Scientist: A phenylalanine in a loop, beside helices bearing charged and hydrophobic side chains, marks this site on a bacterial corrinoid adenosyltransferase.

The target sequence is: MTDRSRIYTKLGDDGSTGLLFGGRTSKGSLVIDVVGSIDETVTALGAARAVCTDSATASIILTLQRDLFVAAADIAANPRARDKLTPRISLVTAEMVADLESTIDRLMSAKPLRPVFIVPGANQASALLDEARSTARRAERRLSAMTADQHPAINPQVRAYLNRVSDLVFVLARHAAGDDEEPASHDVVGP

The starting nanobody is: ELQLVESGGGLVQAGGSLTVSCAASGRTDSIFLMGWSRQAPGKERELVAVIYSWGSTSYADTVKGRFTISRDNAKNTLYLQMNSLKPEDTAMYYCAAKLDGVDFFDYWGQGTQVTVSG

Computed backbone of the complex, before any changes:
């Protein structure tokens, strides 16, 4: 006795993994892709944190990693059970977004950015933060591609949160690089 | 696809003021940063001012204090207010946008000419 749906859903409470093949429900596939992109972002941030020598920056990164798990839980939640979500544990709140904005403001006050296009890679921490920013941007794009028909209960605070994460990581990368960043060698004017 | 169209250039006397505008259409919700570059005859293109998606701005030393970049999100329009204009500000001014926070601008407008006489 072999059941095709069994292949897709054989772990039960992780039943979302049984949707990886996509053919039966595109909702599950899209949610899995977004959550996977968030996991990639947490992993990339972990690599950056592992080489980060500034404790304040490392602490900000750790907070981001923890809050990204909240975002993943929010996105993966059963639409019919959203009233059971707990703020800051499984539900992204407006306060979480405001916390990121406050952190960006503080960092920008301490070291304003200059109008210089840079080539990433000044040091290991900055390079890894730029890589993490790219994965965060990918997660944000995948979430933005979902529609109400595909995920009827998308919390708008999650969208705002992911957008602000990539902004904060950009600023962290510039701060981690210090004054040693190489300017882009030229501005490219269209082909 | 994101499209950028500049306007507002022209001839102005030294010491005067001028505002150039850039209307953005298309994929405007993904913009990471926008900016103004300029190119004078015989010179290389120079980044003049940028505004990031979170609202922070940065200026080249040559224009700091005289130029102000701003954005009207409701109209998807970028502005550069130029005060205390000097003959050396004469250039073609280009609007540019970047959808990702690395390296080069992805999108450019056609430019608008600013000429400062006197």

Colleague: Every structure and binding outcome here is predicted rather than measured. Numbering runs sequentially along each chain, not by an antibody scheme. Each design is compared with the parent, the best so far.

Scientist: What does Asp100Trp do in the binder's CDR3?

Colleague: Predicted binding is reduced. Asp100 forms a salt bridge with target Arg133, whereas the tryptophan design cannot be placed reliably. Lost charge or added bulk could be responsible.

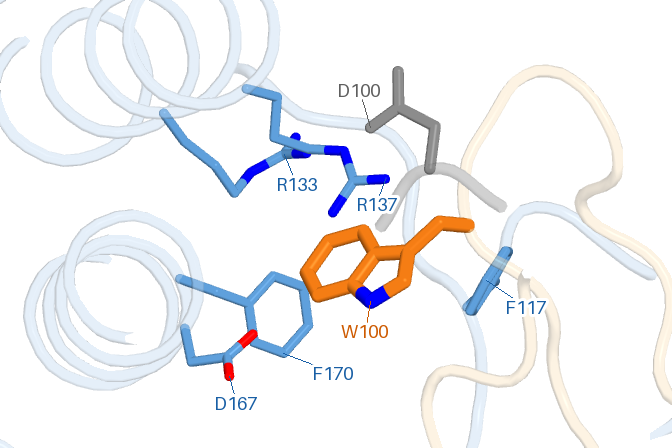
Asp100Trp, with the old side chain gray, the new one orange and target residues, including Arg133 and Arg137, blue. Here and below, any dashes link polar atoms that lie close in one sampled model; the description keeps to bonds found in a majority of the models.

Scientist: And Leu33Phe in CDR1?

Colleague: Predicted binding is essentially unchanged. Leucine rests against target Phe117; with phenylalanine, the binder shifts and the ring meets target Leu113. One hydrophobic contact seems to substitute for another, and the parent keeps leucine.

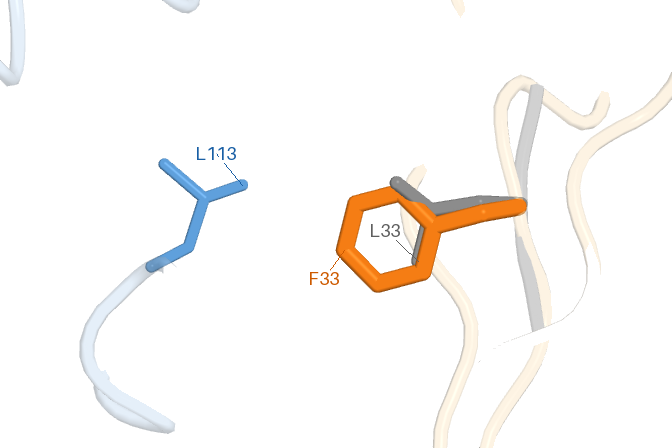
Leu33Phe near target Leu113, with the old binder laid onto the new pose.

Scientist: What about Leu99Gly with Gly101Met in CDR3?

Colleague: That design is a poorer predicted binder. In the parent, Leu99 hydrogen-bonds through its backbone to target Arg137, and Gly101 grazes target Arg133. The variant has no dependable pose. Relocating a glycine may alter the loop's shape, but neither replacement is tested alone.

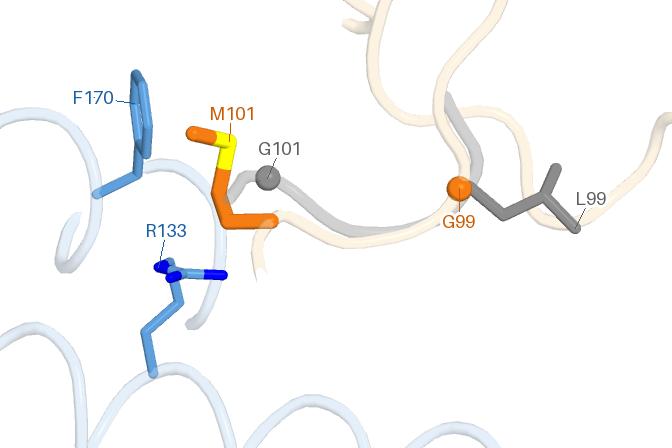
Leu99Gly and Gly101Met laid onto the parent's pose, near target Arg133 and Phe170.

Scientist: How does Val50Thr in CDR2 fare?

Colleague: Predicted affinity decreases. Valine lies against target Pro115, while the threonine design finds no convincing placement. The two side chains are similar in shape, so the hydroxyl probably suits this nonpolar contact poorly.

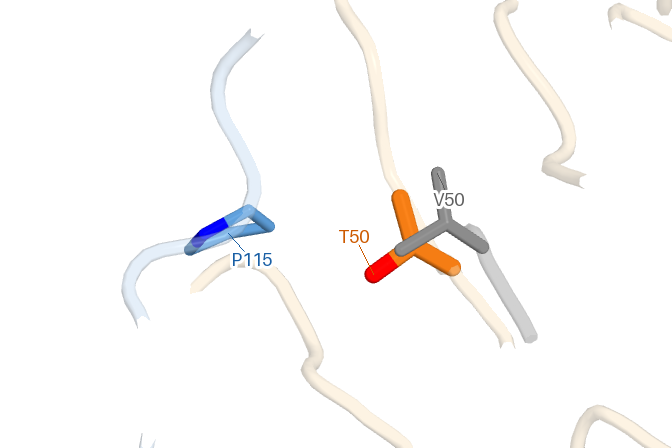
Val50Thr beside target Pro115.

Scientist: And Ser53Arg, also in CDR2?

Colleague: Predicted binding is greatly improved. Serine hydrogen-bonds to target Asp167. Arginine forms salt bridges with target Asp167 and Glu140 and hydrogen-bonds to the backbone of target Asn163. Reaching both acids apparently outweighs repulsion from nearby target Arg164. Binder Ser56 also gains contact with target Met108. This design becomes the parent.

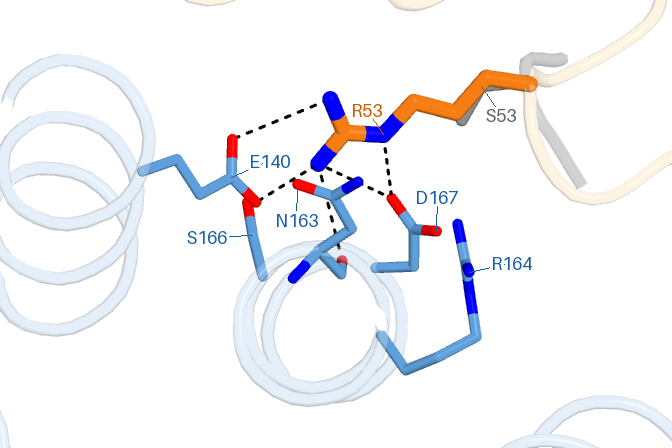
Ser53Arg among target Glu140, Asn163, Arg164 and Asp167.

Scientist: What happens with Ser58Met in the same loop?

Colleague: Predicted affinity decreases sharply. Methionine lies along target Leu113, Arg114 and Pro115 but loses serine's hydrogen bond to the Leu113 backbone. Binder Leu47 and Val50 also leave target Pro115, and binder Ser56 leaves target Met108. Despite new CDR3 contacts, the longer side chain seems to unseat this patch.

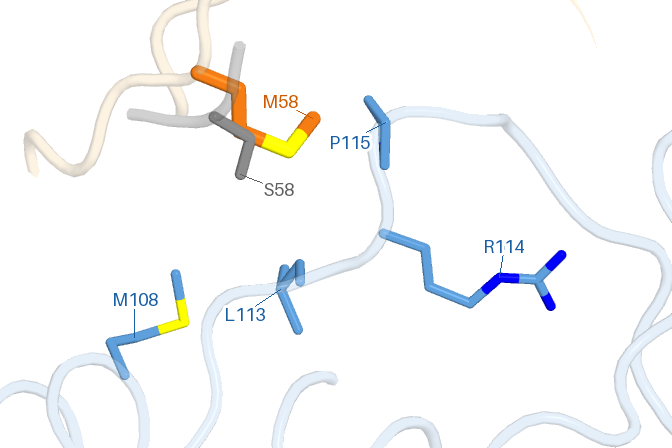
Ser58Met with target Met108, Leu113, Arg114 and Pro115.

Scientist: What about Asp100Ser in CDR3?

Colleague: Predicted binding is reduced. In this parent, Asp100 sits near the similarly charged target Glu140; serine instead touches target Arg137. Removing a repulsion ought to help, so these contacts don't explain the result.

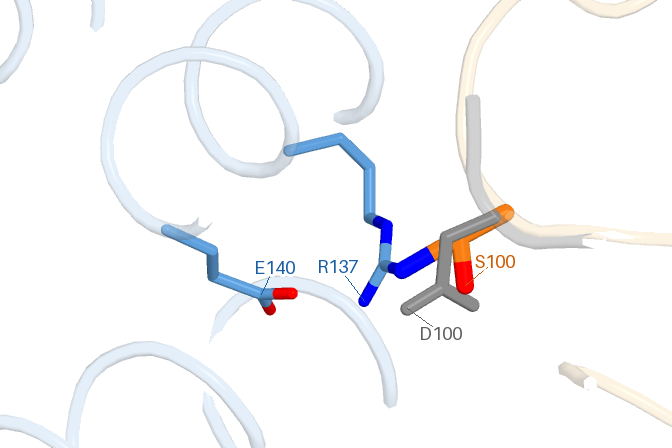
Asp100Ser near target Arg137 and Glu140.

Scientist: And Leu99Val with Asp103Pro, both in CDR3?

Colleague: The pair gives a poorer predicted binder. Valine loses leucine's faint contact with target Arg137. Proline gives up aspartate's salt bridge to that arginine and only brushes target Phe117, Ile118 and Ala184. The lost bridge may matter, though the two effects cannot be separated.

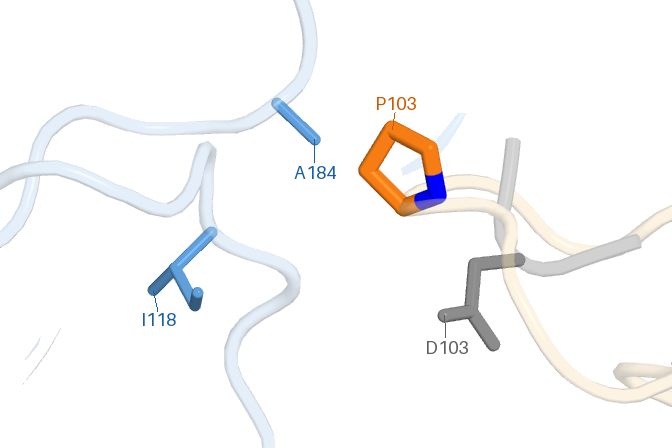
Asp103Pro near target Ile118 and Ala184, with the old binder laid onto the new pose.

Scientist: How does Asp100Thr compare with the parent?

Colleague: Predicted binding is greatly reduced. Threonine removes the negative charge near target Glu140, yet no reliable pose emerges. Its branched side chain might strain the loop, but there are no dependable contacts to judge by.

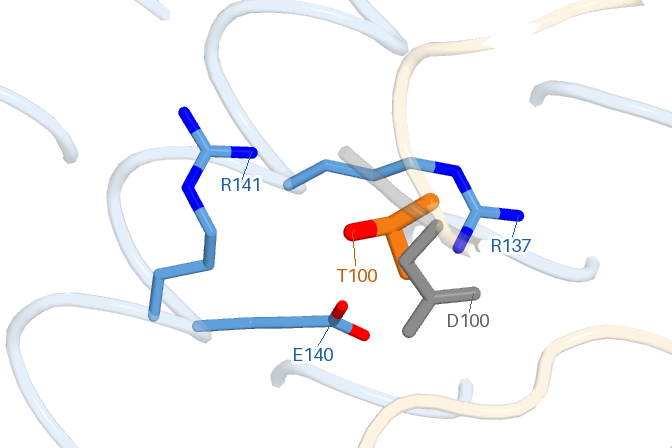
Asp100Thr with target Arg137, Glu140 and Arg141.

Scientist: What does Phe32Glu do in CDR1?

Colleague: Predicted affinity decreases. Phenylalanine sits against target Phe170, whereas glutamate pairs with target Arg133. The binder shifts, its Asp100 gaining a salt bridge to target Arg141 and its Ser56 leaving target Met108. The new charge pairs apparently cannot make up for the aromatic packing.

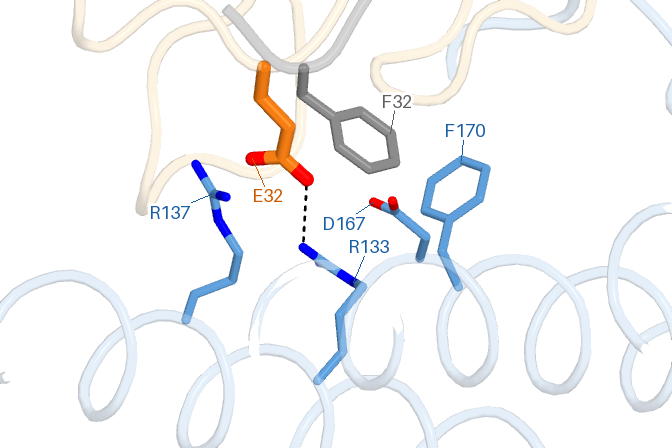
Phe32Glu among target Arg133, Arg137, Asp167 and Phe170.

Scientist: And Phe104Gly in CDR3?

Colleague: This is a better predicted binder. The parent's phenylalanine has no consistent target partner, and glycine just skims target Phe117 and Asp187. However, binder Val102 now nestles against target Ile118, with a hydrogen bond between their backbones, and binder Asp100 forms a salt bridge with target Arg141. Binder Asp106 loses contact with target Phe117. Glycine may free the loop to settle closer, and this design becomes the parent.

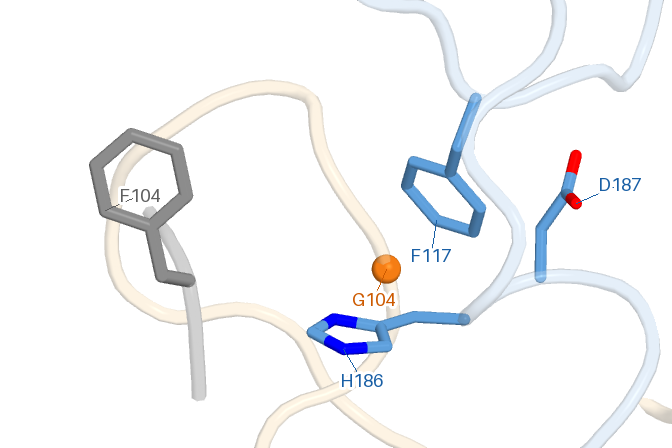
Phe104Gly near target Phe117, His186 and Asp187, with the old binder laid onto the new pose.

Scientist: What about Asp100Thr with Asp103Gly in that loop?

Colleague: Predicted binding is reduced. Asp100 here forms salt bridges with target Arg137 and Arg141, while threonine holds no lasting contact. Position 103 only grazes the target either way. Binder Lys98 gains target Phe117, but binder Val102 loses its hold on target Ile118 and Phe170. Those losses plausibly explain the decline, without singling out either replacement.

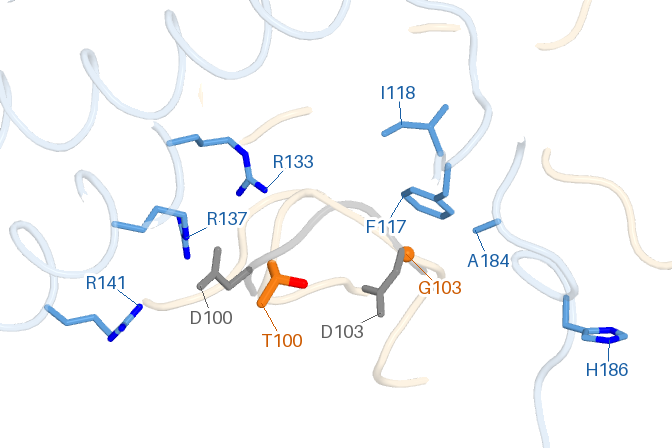
Asp100Thr and Asp103Gly with target Phe117, Ile118, Arg137 and Arg141.

Scientist: How do Ser30Gln and Phe32Met fare together in CDR1?

Colleague: Predicted affinity decreases. Position 30 goes from a glancing contact with target Arg137 to a hydrogen bond through its own backbone, and methionine still meets target Phe170. Binder Asp100 and Trp108 gain contacts, while binder Val50 loses target Pro115. That loss or the missing aromatic ring might be responsible, but the contacts give no clear answer.

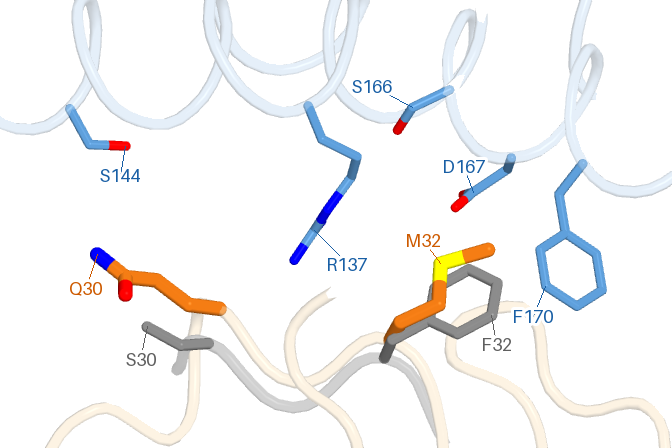
Ser30Gln and Phe32Met with target Arg137, Asp167 and Phe170.

Scientist: And Lys98Ser with Asp103Tyr in CDR3?

Colleague: Predicted affinity increases. Lysine has no stable target contact, whereas serine fits against target Phe117. Tyrosine trades aspartate's marginal contacts for packing against target Pro120, a natural partner for an aromatic ring. Binder Phe32 also gains target Asp167. Better packing seems to outweigh the loss of Asp100's salt bridges and of Arg53's hydrogen bond to target Ser166. The pair shares the credit and is carried forward.

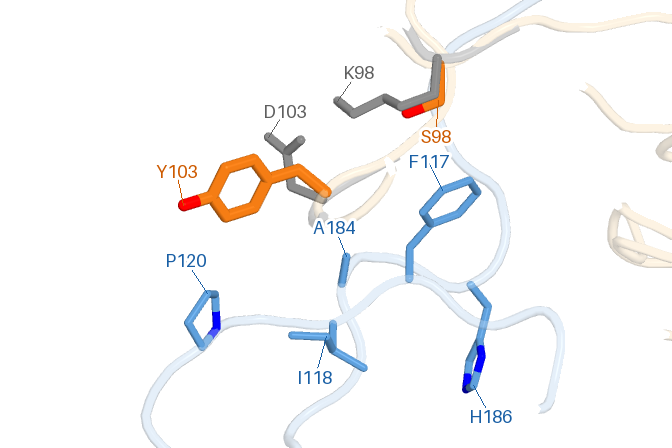
Lys98Ser and Asp103Tyr with target Phe117, Ile118 and Pro120.

Scientist: What about Ser58Tyr in CDR2 with Asp100Leu in CDR3?

Colleague: That is a much poorer predicted binder. Tyrosine keeps contact with target Pro115 but loses serine's contact with target Arg114 and hydrogen bond to target Leu113. Position 100 touches the target only lightly, before and after. In the binder's framework, Leu47 loses target Phe117 and Tyr94 loses target Pro191. The missing hydrogen bond echoes Ser58Met, though either replacement could contribute.

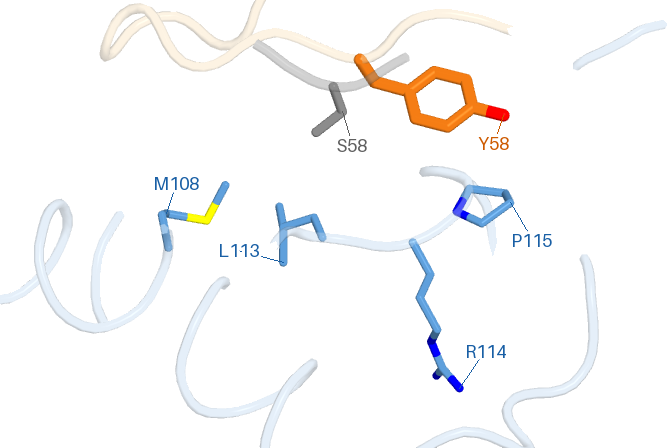
Ser58Tyr with target Met108, Leu113, Arg114 and Pro115.

Scientist: Which design is best overall?

Colleague: The one carrying Ser53Arg, Lys98Ser, Asp103Tyr and Phe104Gly. It is a far better predicted binder than the start, with a confidently modelled interface.

Its sequence is: ELQLVESGGGLVQAGGSLTVSCAASGRTDSIFLMGWSRQAPGKERELVAVIYRWGSTSYADTVKGRFTISRDNAKNTLYLQMNSLKPEDTAMYYCAASLDGVYGFDYWGQGTQVTVSG

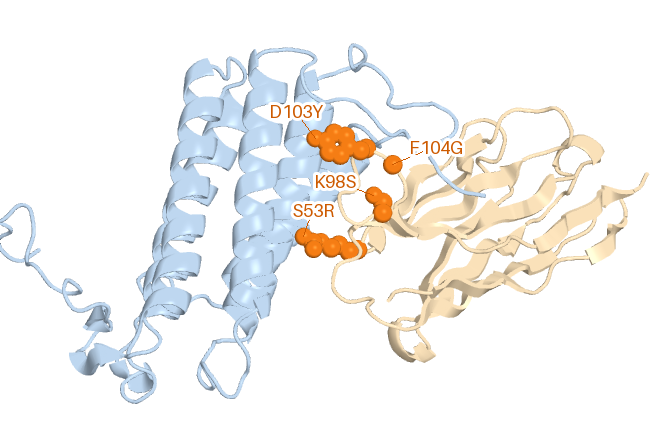
The whole final complex, with the target pale blue, the binder pale orange and side chains that differ from the start as orange spheres.

Scientist: So what does this target want from a binder?

Colleague: The predictions favor arginine at binder position 53, reaching target Glu140 and Asp167, with hydrophobic packing nearby. The binder's aromatic Phe32, Tyr52 and Trp54 gather around target Phe170, while its Leu33, Leu47, Val50 and Phe105 cover the patch formed by target Pro115 and Phe117. Position 58 suits a small hydrogen-bonding serine. In CDR3, they favor glycine at 104, Val102 paired with the backbone of target Ile118, and Ser98 together with Tyr103.

They argue against bulk at 58, polar threonine at 50 and glutamate at 32. They also favor keeping Asp100: although its contacts vary, every design that replaces it is a poorer predicted binder.